User: My target is a DUF1330 domain-containing protein: MPKGYIIGHITVNDPEAYKEYIERDTPILLSHGARPIVRGGKAEVLEGETFERHVIFEFDSYEAALAAYNDPDYQEVAEIRRRTADSVILVVEGV

The starting design is a 94-residue minibinder: SYRLAVNNFKRAAREAERLARNASSLEEIEKIYEKYADQLLHKYLGSIKRYKRIAEEGGEGAEEKLESLKEVIEERAILYEEFVKNMAEIYNNF

Folding the sequences together gives this model.
């Protein structure tokens, strides 16, 4: 079955407050089977506009990735990210 | 990057206004306002924090980033004021 991915593009405006989001989102994503592939690694924007920090979490399926994002516990924690950062978050199916 | 931040800010404000117009109670409008006002205010204040951090660090491209970020801060202030006015109007006309 094709894998599923949560992809995030994030500019952190308040790094100290953003730490709580990272600490709290990780166990929730892991409980859904998340495998971090990219987590804030070195990046260069070659064309177009995006944010500064990039994350990719791999899941066993598109539906598993969506379920992780829609988990009410995750959504509560995501409000910290929304307050402390600017972001684009998407779920995409792999090949 | 800075244009995307302004556009996403505006989209969040419009989403709140749309949700509030479709709300079935004043209490629902109040909850929508509290959530989005908190989010938008902190994004605005966060851009000011980021401006100060870049100004202190300096480095390659800092001047260009500061000019762009100043524009983002100014646009967010205008959008936030409009958002507050629009939400008050929706509440008062319920």
């Amino acid at each position: 079955m094709p894998k599923g991915y949560i992809i995030g593009h994030i500019t952190v405006n308040d790094p100290e407050a953003y730490k709580e989001y990272i600490e709290r989102d990780t166990p929730i994503l892991l409980s859904h089977g998340a495998r971090p592939i990219v987590r804030g690694g070195k990046a260069e924007v070659l064309e177009g506009e995006t944010f500064e920090r990039h994350v990719i979490f791999e899941f066993d399926s598109y539906e598993a990735a969506l379920a992780a994002y829609n988990d009410p516990d995750y959504q509560e924690v995501a409000e910290i990210r929304r307050r402390t950062a600017d972001s684009v978050i998407l779920v995409v199916e792999g090949v | 990057s800075y244009r995307l931040a302004v556009n996403n800010f505006k989209r969040a404000a419009r989403e709140a206004e749309r949700l509030a117009r479709n709300a079935s109670s004043l209490e629902e409008i109040e909850k929508i306002y509290e959530k989005y006002a908190d989010q938008l205010l902190h994004k605005y204040l966060g851009s000011i924090k980021r401006y100060k951090r870049i100004a202190e660090e300096g480095g390659e491209g800092a001047e260009e980033k500061l000019e762009s970020l100043k524009e983002v801060i100014e646009e967010r202030a205008i959008l936030y004021e409009e958002f507050v006015k629009n939400m008050a109007e929706i509440y008062n006309n319920f």

How does it sit?

Advisor: The structures and binding effects described here are plausible, but all are computed rather than measured. The binder's second helix supplies most contacts: Lys35, Asp38, Lys43, Lys49 and Arg50 form salt bridges with target Glu79, Arg83, Asp86, Asp14 and Glu52, respectively. The first helix rests Leu4 against target Thr50 and Phe51, while the third pairs Arg76 with target Asp86.

User: What do the binder mutations Gly46→Leu and Ser47→Gln do?

Advisor: Both original residues, in helix 2, graze target Asn13. The variant is a far poorer predicted binder, with no reliable pose. Larger side chains may not fit here.

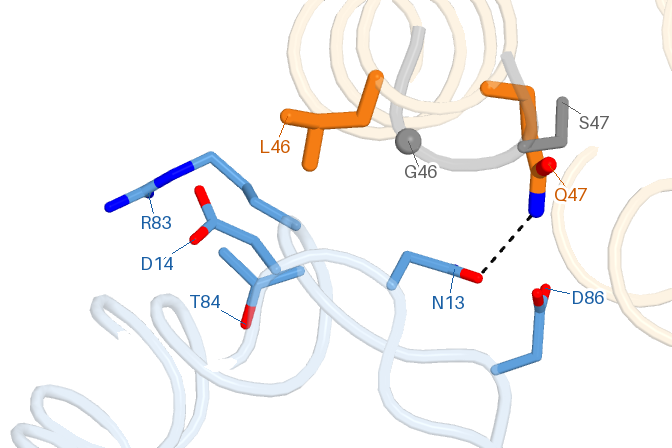
Gly46→Leu and Ser47→Gln near target Asn13 and Thr84, with old side chains gray, new ones orange and target residues blue. Only one of the repeated predictions is pictured each time, with dashes for its possible hydrogen bonds; the text goes by what most predictions agree on, which may be fewer bonds.

User: Back on the starting design, what about Lys35→Asn and His42→Arg?

Advisor: Lys35 pairs with target Glu79, and His42 leans on target Arg83. These mutations are predicted to weaken binding. The salt bridge disappears and Arg42 puts positive charge beside Arg83; either could be costly.

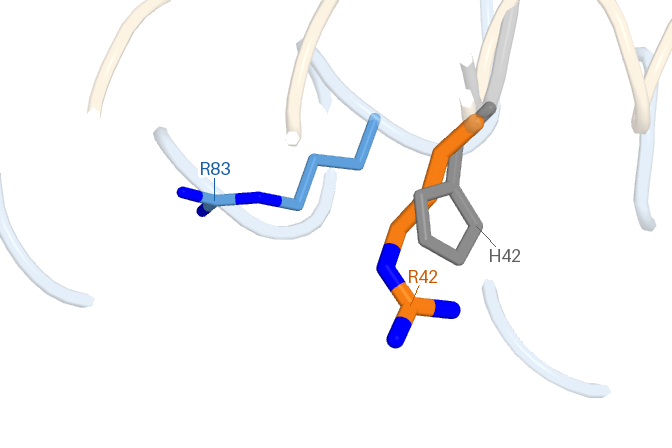
His42→Arg beside target Arg83.

User: And Ser1→Ile with Arg76→Tyr?

Advisor: Ser1 brushes the target's Glu49–Phe51 loop, and Arg76 bridges to target Asp86. This is a poorer predicted binder. Ile1 makes little contact, and Tyr76 offers Asp86 a neutral hydrogen bond, probably a weak substitute for a charge pair.

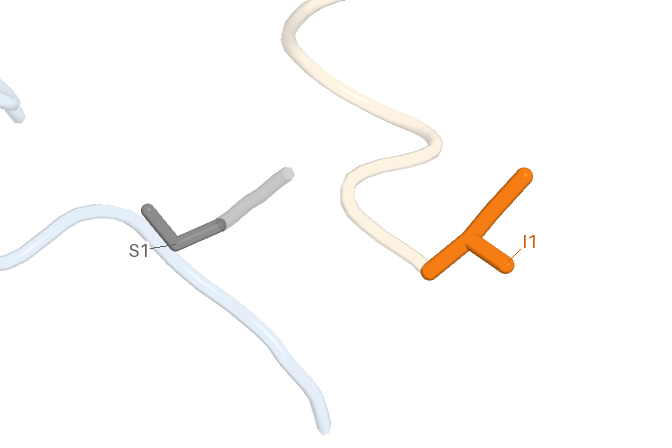
Ser1→Ile, with the old binder laid onto the new pose.

User: What about Leu4→Arg, Lys35→Gly, Gly46→His and Arg50→Gln?

Advisor: On the target, Leu4 meets Thr50 and Phe51, Lys35 pairs with Glu79, Gly46 skims Asn13, and Arg50 engages Thr11 and Glu52. The set is predicted to weaken binding greatly. No dependable pose emerges, so no single mutation can be blamed.

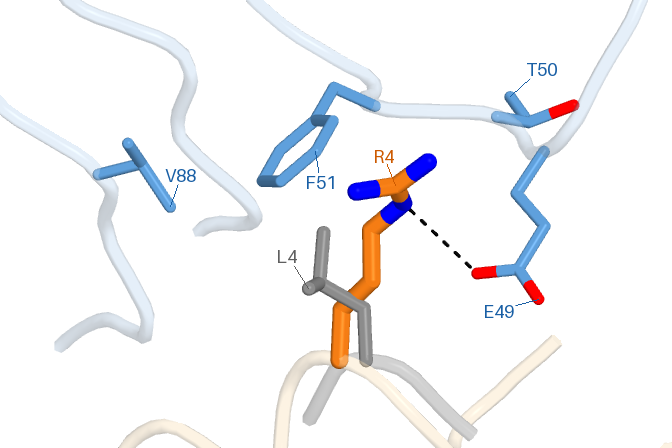
Leu4→Arg near target Glu49, Thr50, Phe51 and Val88.

User: How do Gln39→Arg and Ser47→Thr fare?

Advisor: In helix 2, Gln39 lies against target Arg82 and Ser47 grazes target Asn13. The result is a better predicted binder and becomes the running best. Arg39 lies along target Arg82 and Arg83 and bridges to target Glu79, which plausibly outweighs repulsion from Arg82. Thr47 still only grazes Asn13. Binder Lys43 gains a backbone hydrogen bond with Arg83, while binder Arg53 loses its bond to Asn13.

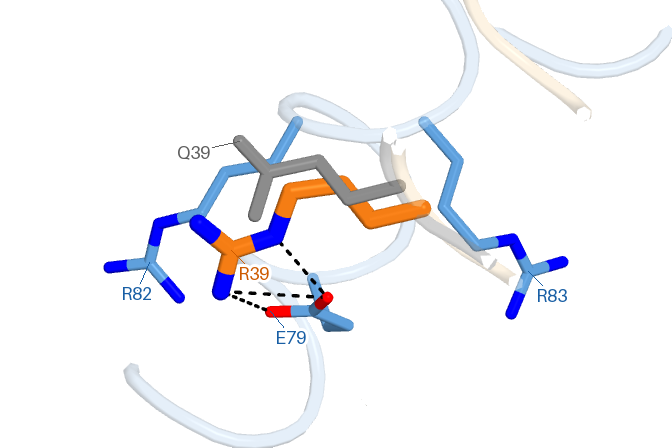
Gln39→Arg among target Glu79, Arg82 and Arg83.

User: From there, what of Lys49→Arg, Arg50→His, Arg53→Trp and Arg76→Tyr?

Advisor: Lys49, Arg50 and Arg76 pair with target Asp14, Glu52 and Asp86; Arg53 just reaches target Pro15. This trial gives a much poorer predicted binder that cannot be placed reliably. Removing three arginines probably reduces attraction to this acidic surface.

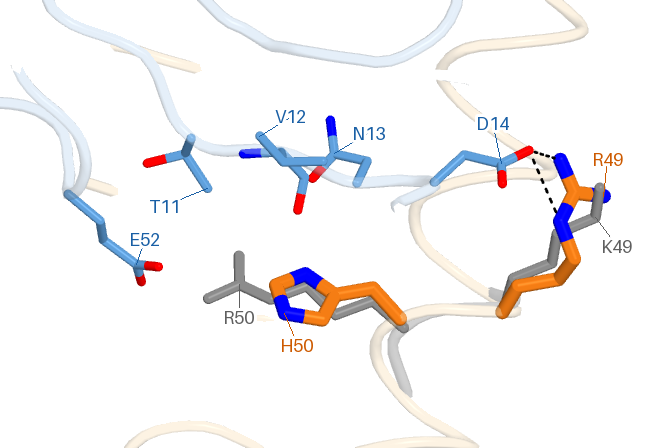
Arg50→His and Lys49→Arg near target Asp14 and Glu52.

User: And Arg39→Ser with Lys49→Arg?

Advisor: Arg39 bridges to target Glu79, and Lys49 to target Asp14. Together the mutations are predicted to weaken binding sharply. Arg49 keeps its bridge, whereas the short Ser39 loses Glu79 and most of its packing, making position 39 the likelier cause.

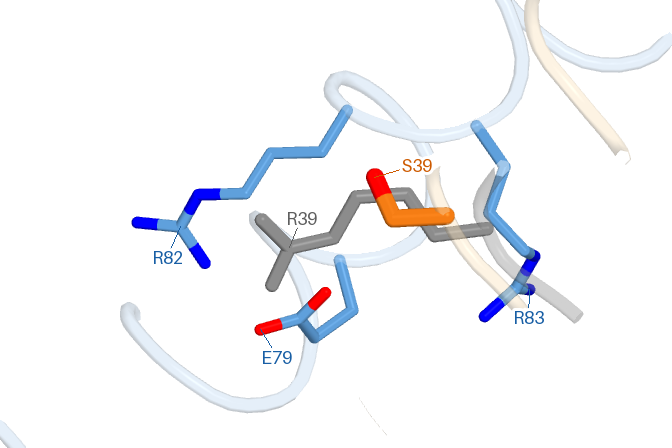
Arg39→Ser facing target Glu79, Arg82 and Arg83.

User: What happens with Lys35→Leu, Asp38→Glu and Lys49→Arg?

Advisor: Lys35 and Asp38 now only skim target Glu79 and Arg83, while Lys49 pairs with target Asp14. A poorer predicted binder results. Leu35 rests on Glu79, Glu38 stays marginal and Arg49 retains the pairing. Binder Arg39 loses its packing against Arg83, but the contacts offer no clear explanation.

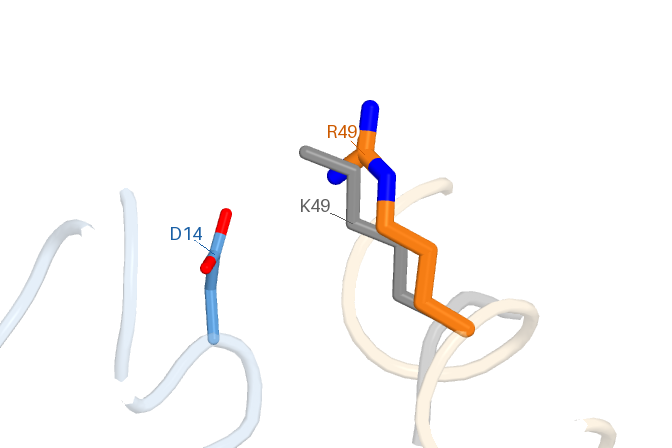
Lys49→Arg beside target Asp14.

User: How about Arg39→Ile, Thr47→Ile, Arg50→Pro and Arg76→Leu?

Advisor: The three arginines bridge to target Glu79, Glu52 and Asp86, and Thr47 brushes target Asn13. This combination is predicted to weaken binding severely, leaving no trustworthy pose. Nonpolar side chains cannot form those bridges, and proline may also distort helix 2.

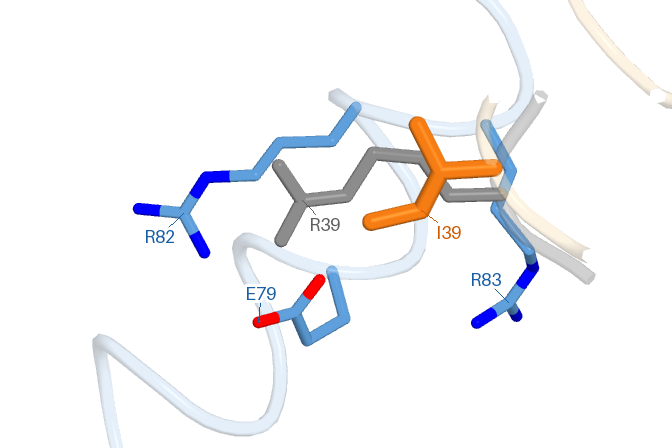
Arg39→Ile near target Glu79, Arg82 and Arg83.

User: What about Ser1→Asn, Ala5→Glu, Arg50→Lys and Leu66→Ala?

Advisor: On the target, Ser1 grazes Glu49, Ala5 grazes Phe51 and Asp86, and Arg50 meets Asn13 and Glu52. Leu66, in helix 3, has no steady partner. The mutations are predicted to strengthen binding, and all four enter the running best.

From helix 1, Glu5 hydrogen-bonds to target Thr11 and fits against Phe51 and Asp86. Lys50 keeps both partners and adds a hydrogen bond to target Val12's backbone, while binder Tyr2 gains one to Glu52. Positions 1 and 66 add no contacts, so 5 and 50 seem the likelier contributors, though neither is isolated.

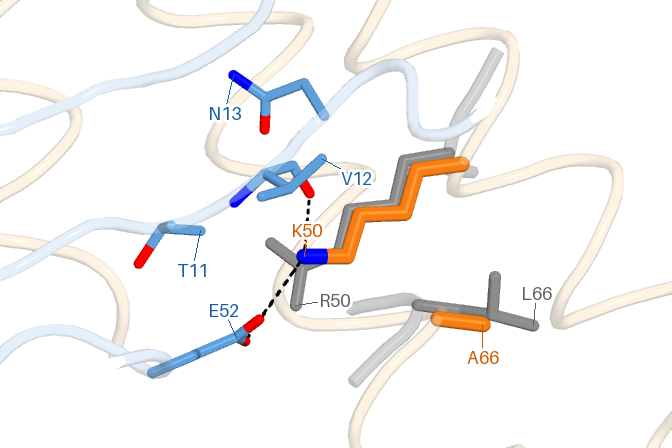
Arg50→Lys and Leu66→Ala, with target Thr11, Val12, Asn13 and Glu52.

User: And Lys49→Glu, Lys50→Leu and Lys65→Leu?

Advisor: Lys49 pairs with target Asp14, and the other two lysines with target Glu52. The variant is a far poorer predicted binder, its placement uncertain. Losing three positive charges and setting an acid near Asp14 probably spoils the charge match.

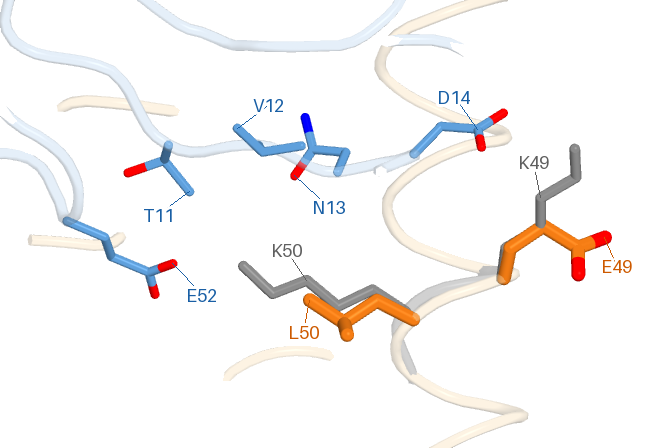
Lys50→Leu and Lys49→Glu near target Asp14 and Glu52, with the variant laid onto the earlier design's pose.

User: What do Asn8→Gln and Lys43→Gln do?

Advisor: Asn8 touches target Asp86 and hydrogen-bonds to target Ser87's backbone. Lys43 bridges to Asp86 and bonds to the target backbone at Arg82, Arg83 and Ala85. The pair is predicted to weaken binding. Gln8 shifts to target Phe51, and Gln43 keeps the backbone bonds without the bridge. Which change matters is unresolved.

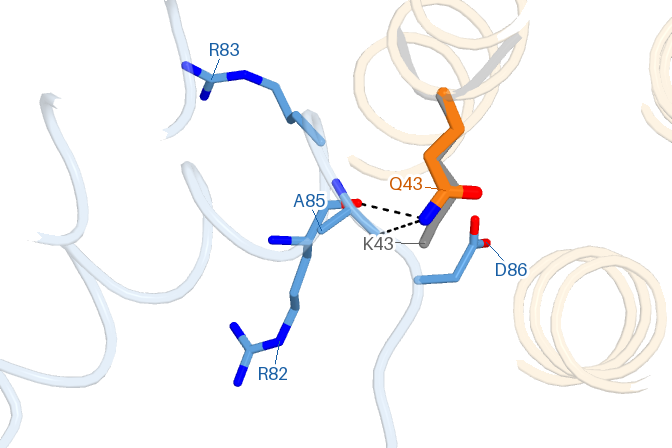
Lys43→Gln among target Arg82, Arg83, Ala85 and Asp86.

User: How do Glu5→Met, Lys49→Arg and Arg76→His fare?

Advisor: Glu5 bonds to target Thr11, while Lys49 and Arg76 pair with target Asp14 and Asp86. This is a much poorer predicted binder. Arg49 holds its bridge, but Met5 retains only packing on Asp86, His76 disengages, and binder Tyr2 loses its hydrogen bond. The missing polar contacts probably add up.

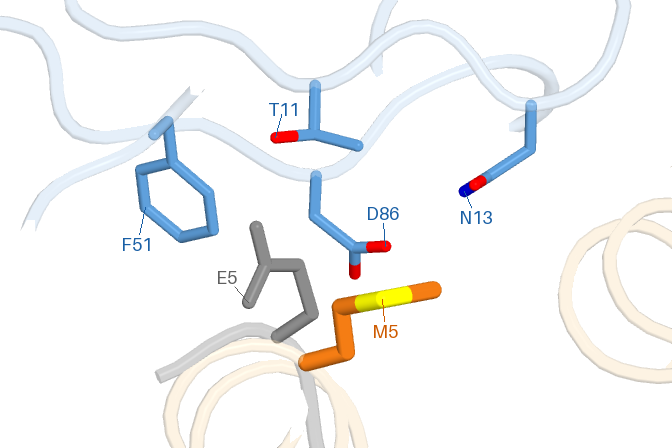
Glu5→Met near target Thr11, Phe51 and Asp86.

User: What of the reversions Asn1→Ser, Glu5→Ala and Arg39→Gln?

Advisor: Asn1 skims target Glu49, Glu5 bonds to target Thr11, and Arg39 bridges to target Glu79. Reverting is predicted to weaken binding. Ser1 gains a hydrogen bond to Glu49 and binder Lys35 takes over Glu79, apparently too little to offset the lost Arg39 bridge and the hydrogen bonds lost at binder positions 2, 5 and 50.

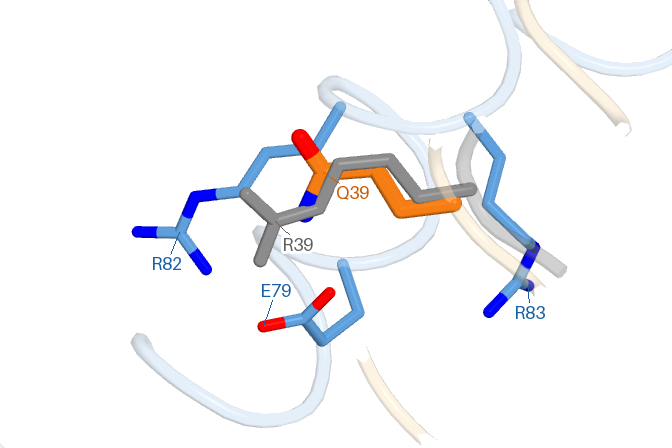
Arg39→Gln beside target Glu79, Arg82 and Arg83.

User: And Asn1→Ser, His42→Gly and Lys43→Val?

Advisor: Asn1 skims target Glu49, His42 leans on target Arg83, and Lys43 holds target Asp86 and the nearby backbone. This trial yields a better predicted binder, the new running best. Ser1 and Gly42 make little contact. Val43 gives up lysine's side-chain bonds but keeps the backbone bond with Arg83 and nestles against it, while binder Thr47 gains a hydrogen bond to target Asn13. Smaller side chains may let helix 2 settle more snugly.

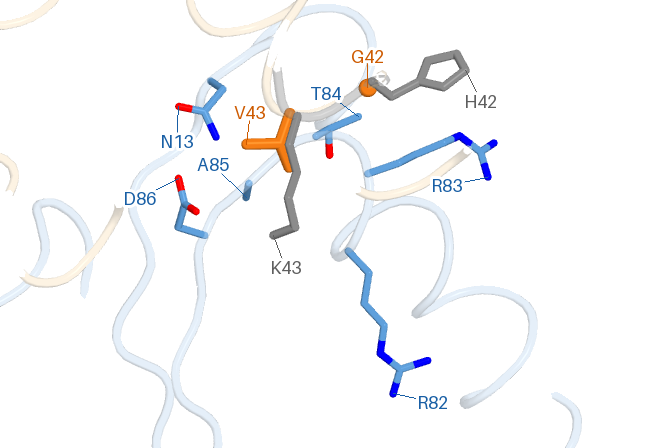
Lys43→Val and His42→Gly near target Asn13, Arg83 and Asp86.

User: What about Arg39→Tyr with Arg76→Asn?

Advisor: These arginines pair with target Glu79 and Asp86. Replacing them is predicted to weaken binding greatly. No reliable pose remains, plausibly because both charge pairs are gone.

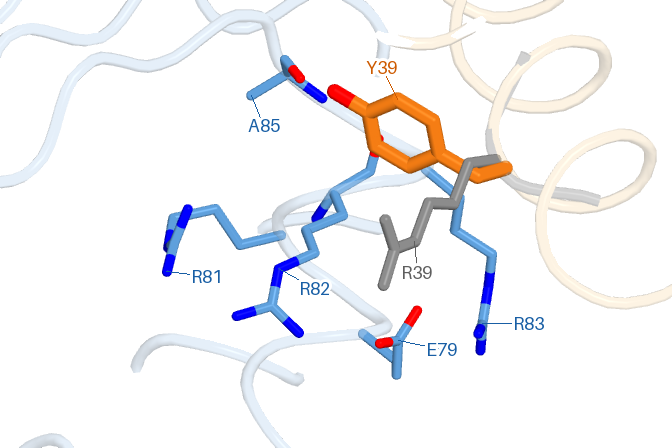
Arg39→Tyr near target Glu79, Arg82 and Arg83, with the variant laid onto the earlier design's pose.

User: And Leu4→Met with Val43→Trp?

Advisor: Leu4 covers the target's Glu49–Phe51 loop, and Val43 sits against target Arg83. The outcome is a far poorer predicted binder with no convincing placement. Bulky tryptophan may crowd the close backbone contact, although Met4 could contribute.

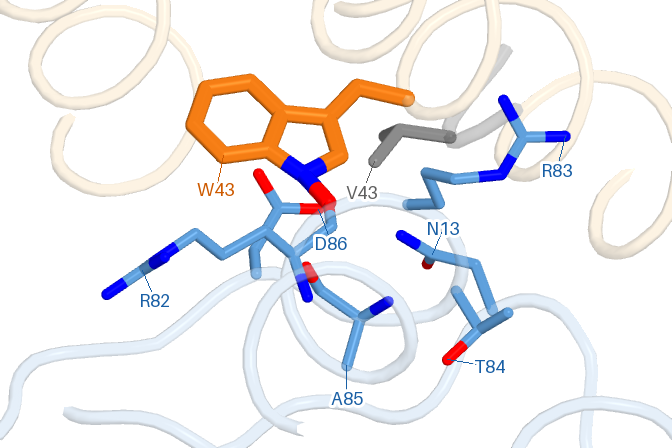
Val43→Trp near target Arg83, Thr84 and Asp86.

User: Which design comes out best, and what does this target want?

Advisor: The overall best carries Ala5→Glu, Gln39→Arg, His42→Gly, Lys43→Val, Ser47→Thr, Arg50→Lys and Leu66→Ala: SYRLEVNNFKRAAREAERLARNASSLEEIEKIYEKYADRLLGVYLGTIKKYKRIAEEGGEGAEEKAESLKEVIEERAILYEEFVKNMAEIYNNF

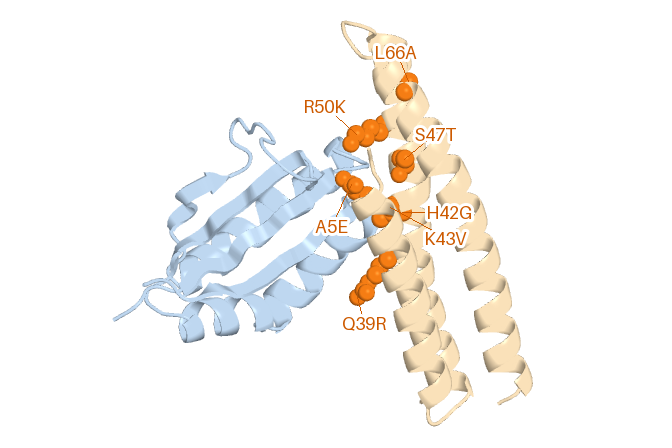
The whole final complex, with the target pale blue, the binder pale orange and side chains that differ from the start as orange spheres.

It is a far better predicted binder than the start, with a confidently modelled interface. The predictions favor positive side chains at binder positions 39, 49, 50 and 76, facing target Glu79, Asp14, Glu52 and Asp86, with binder Asp38 opposite target Arg83. They also favor leucine at 4 against the target's Phe51 loop, and hydrogen bonds from binder Tyr2, Glu5 and Thr47 to target Glu52, Thr11 and Asn13. Compact residues at binder 42 and 43 appear to suit the approach to Arg83.

Because the mutations come in groups, these individual preferences are inferences. The predictions argue against stripping the binder's positive charges, placing arginine at 42, or adding bulk at 43 and 46.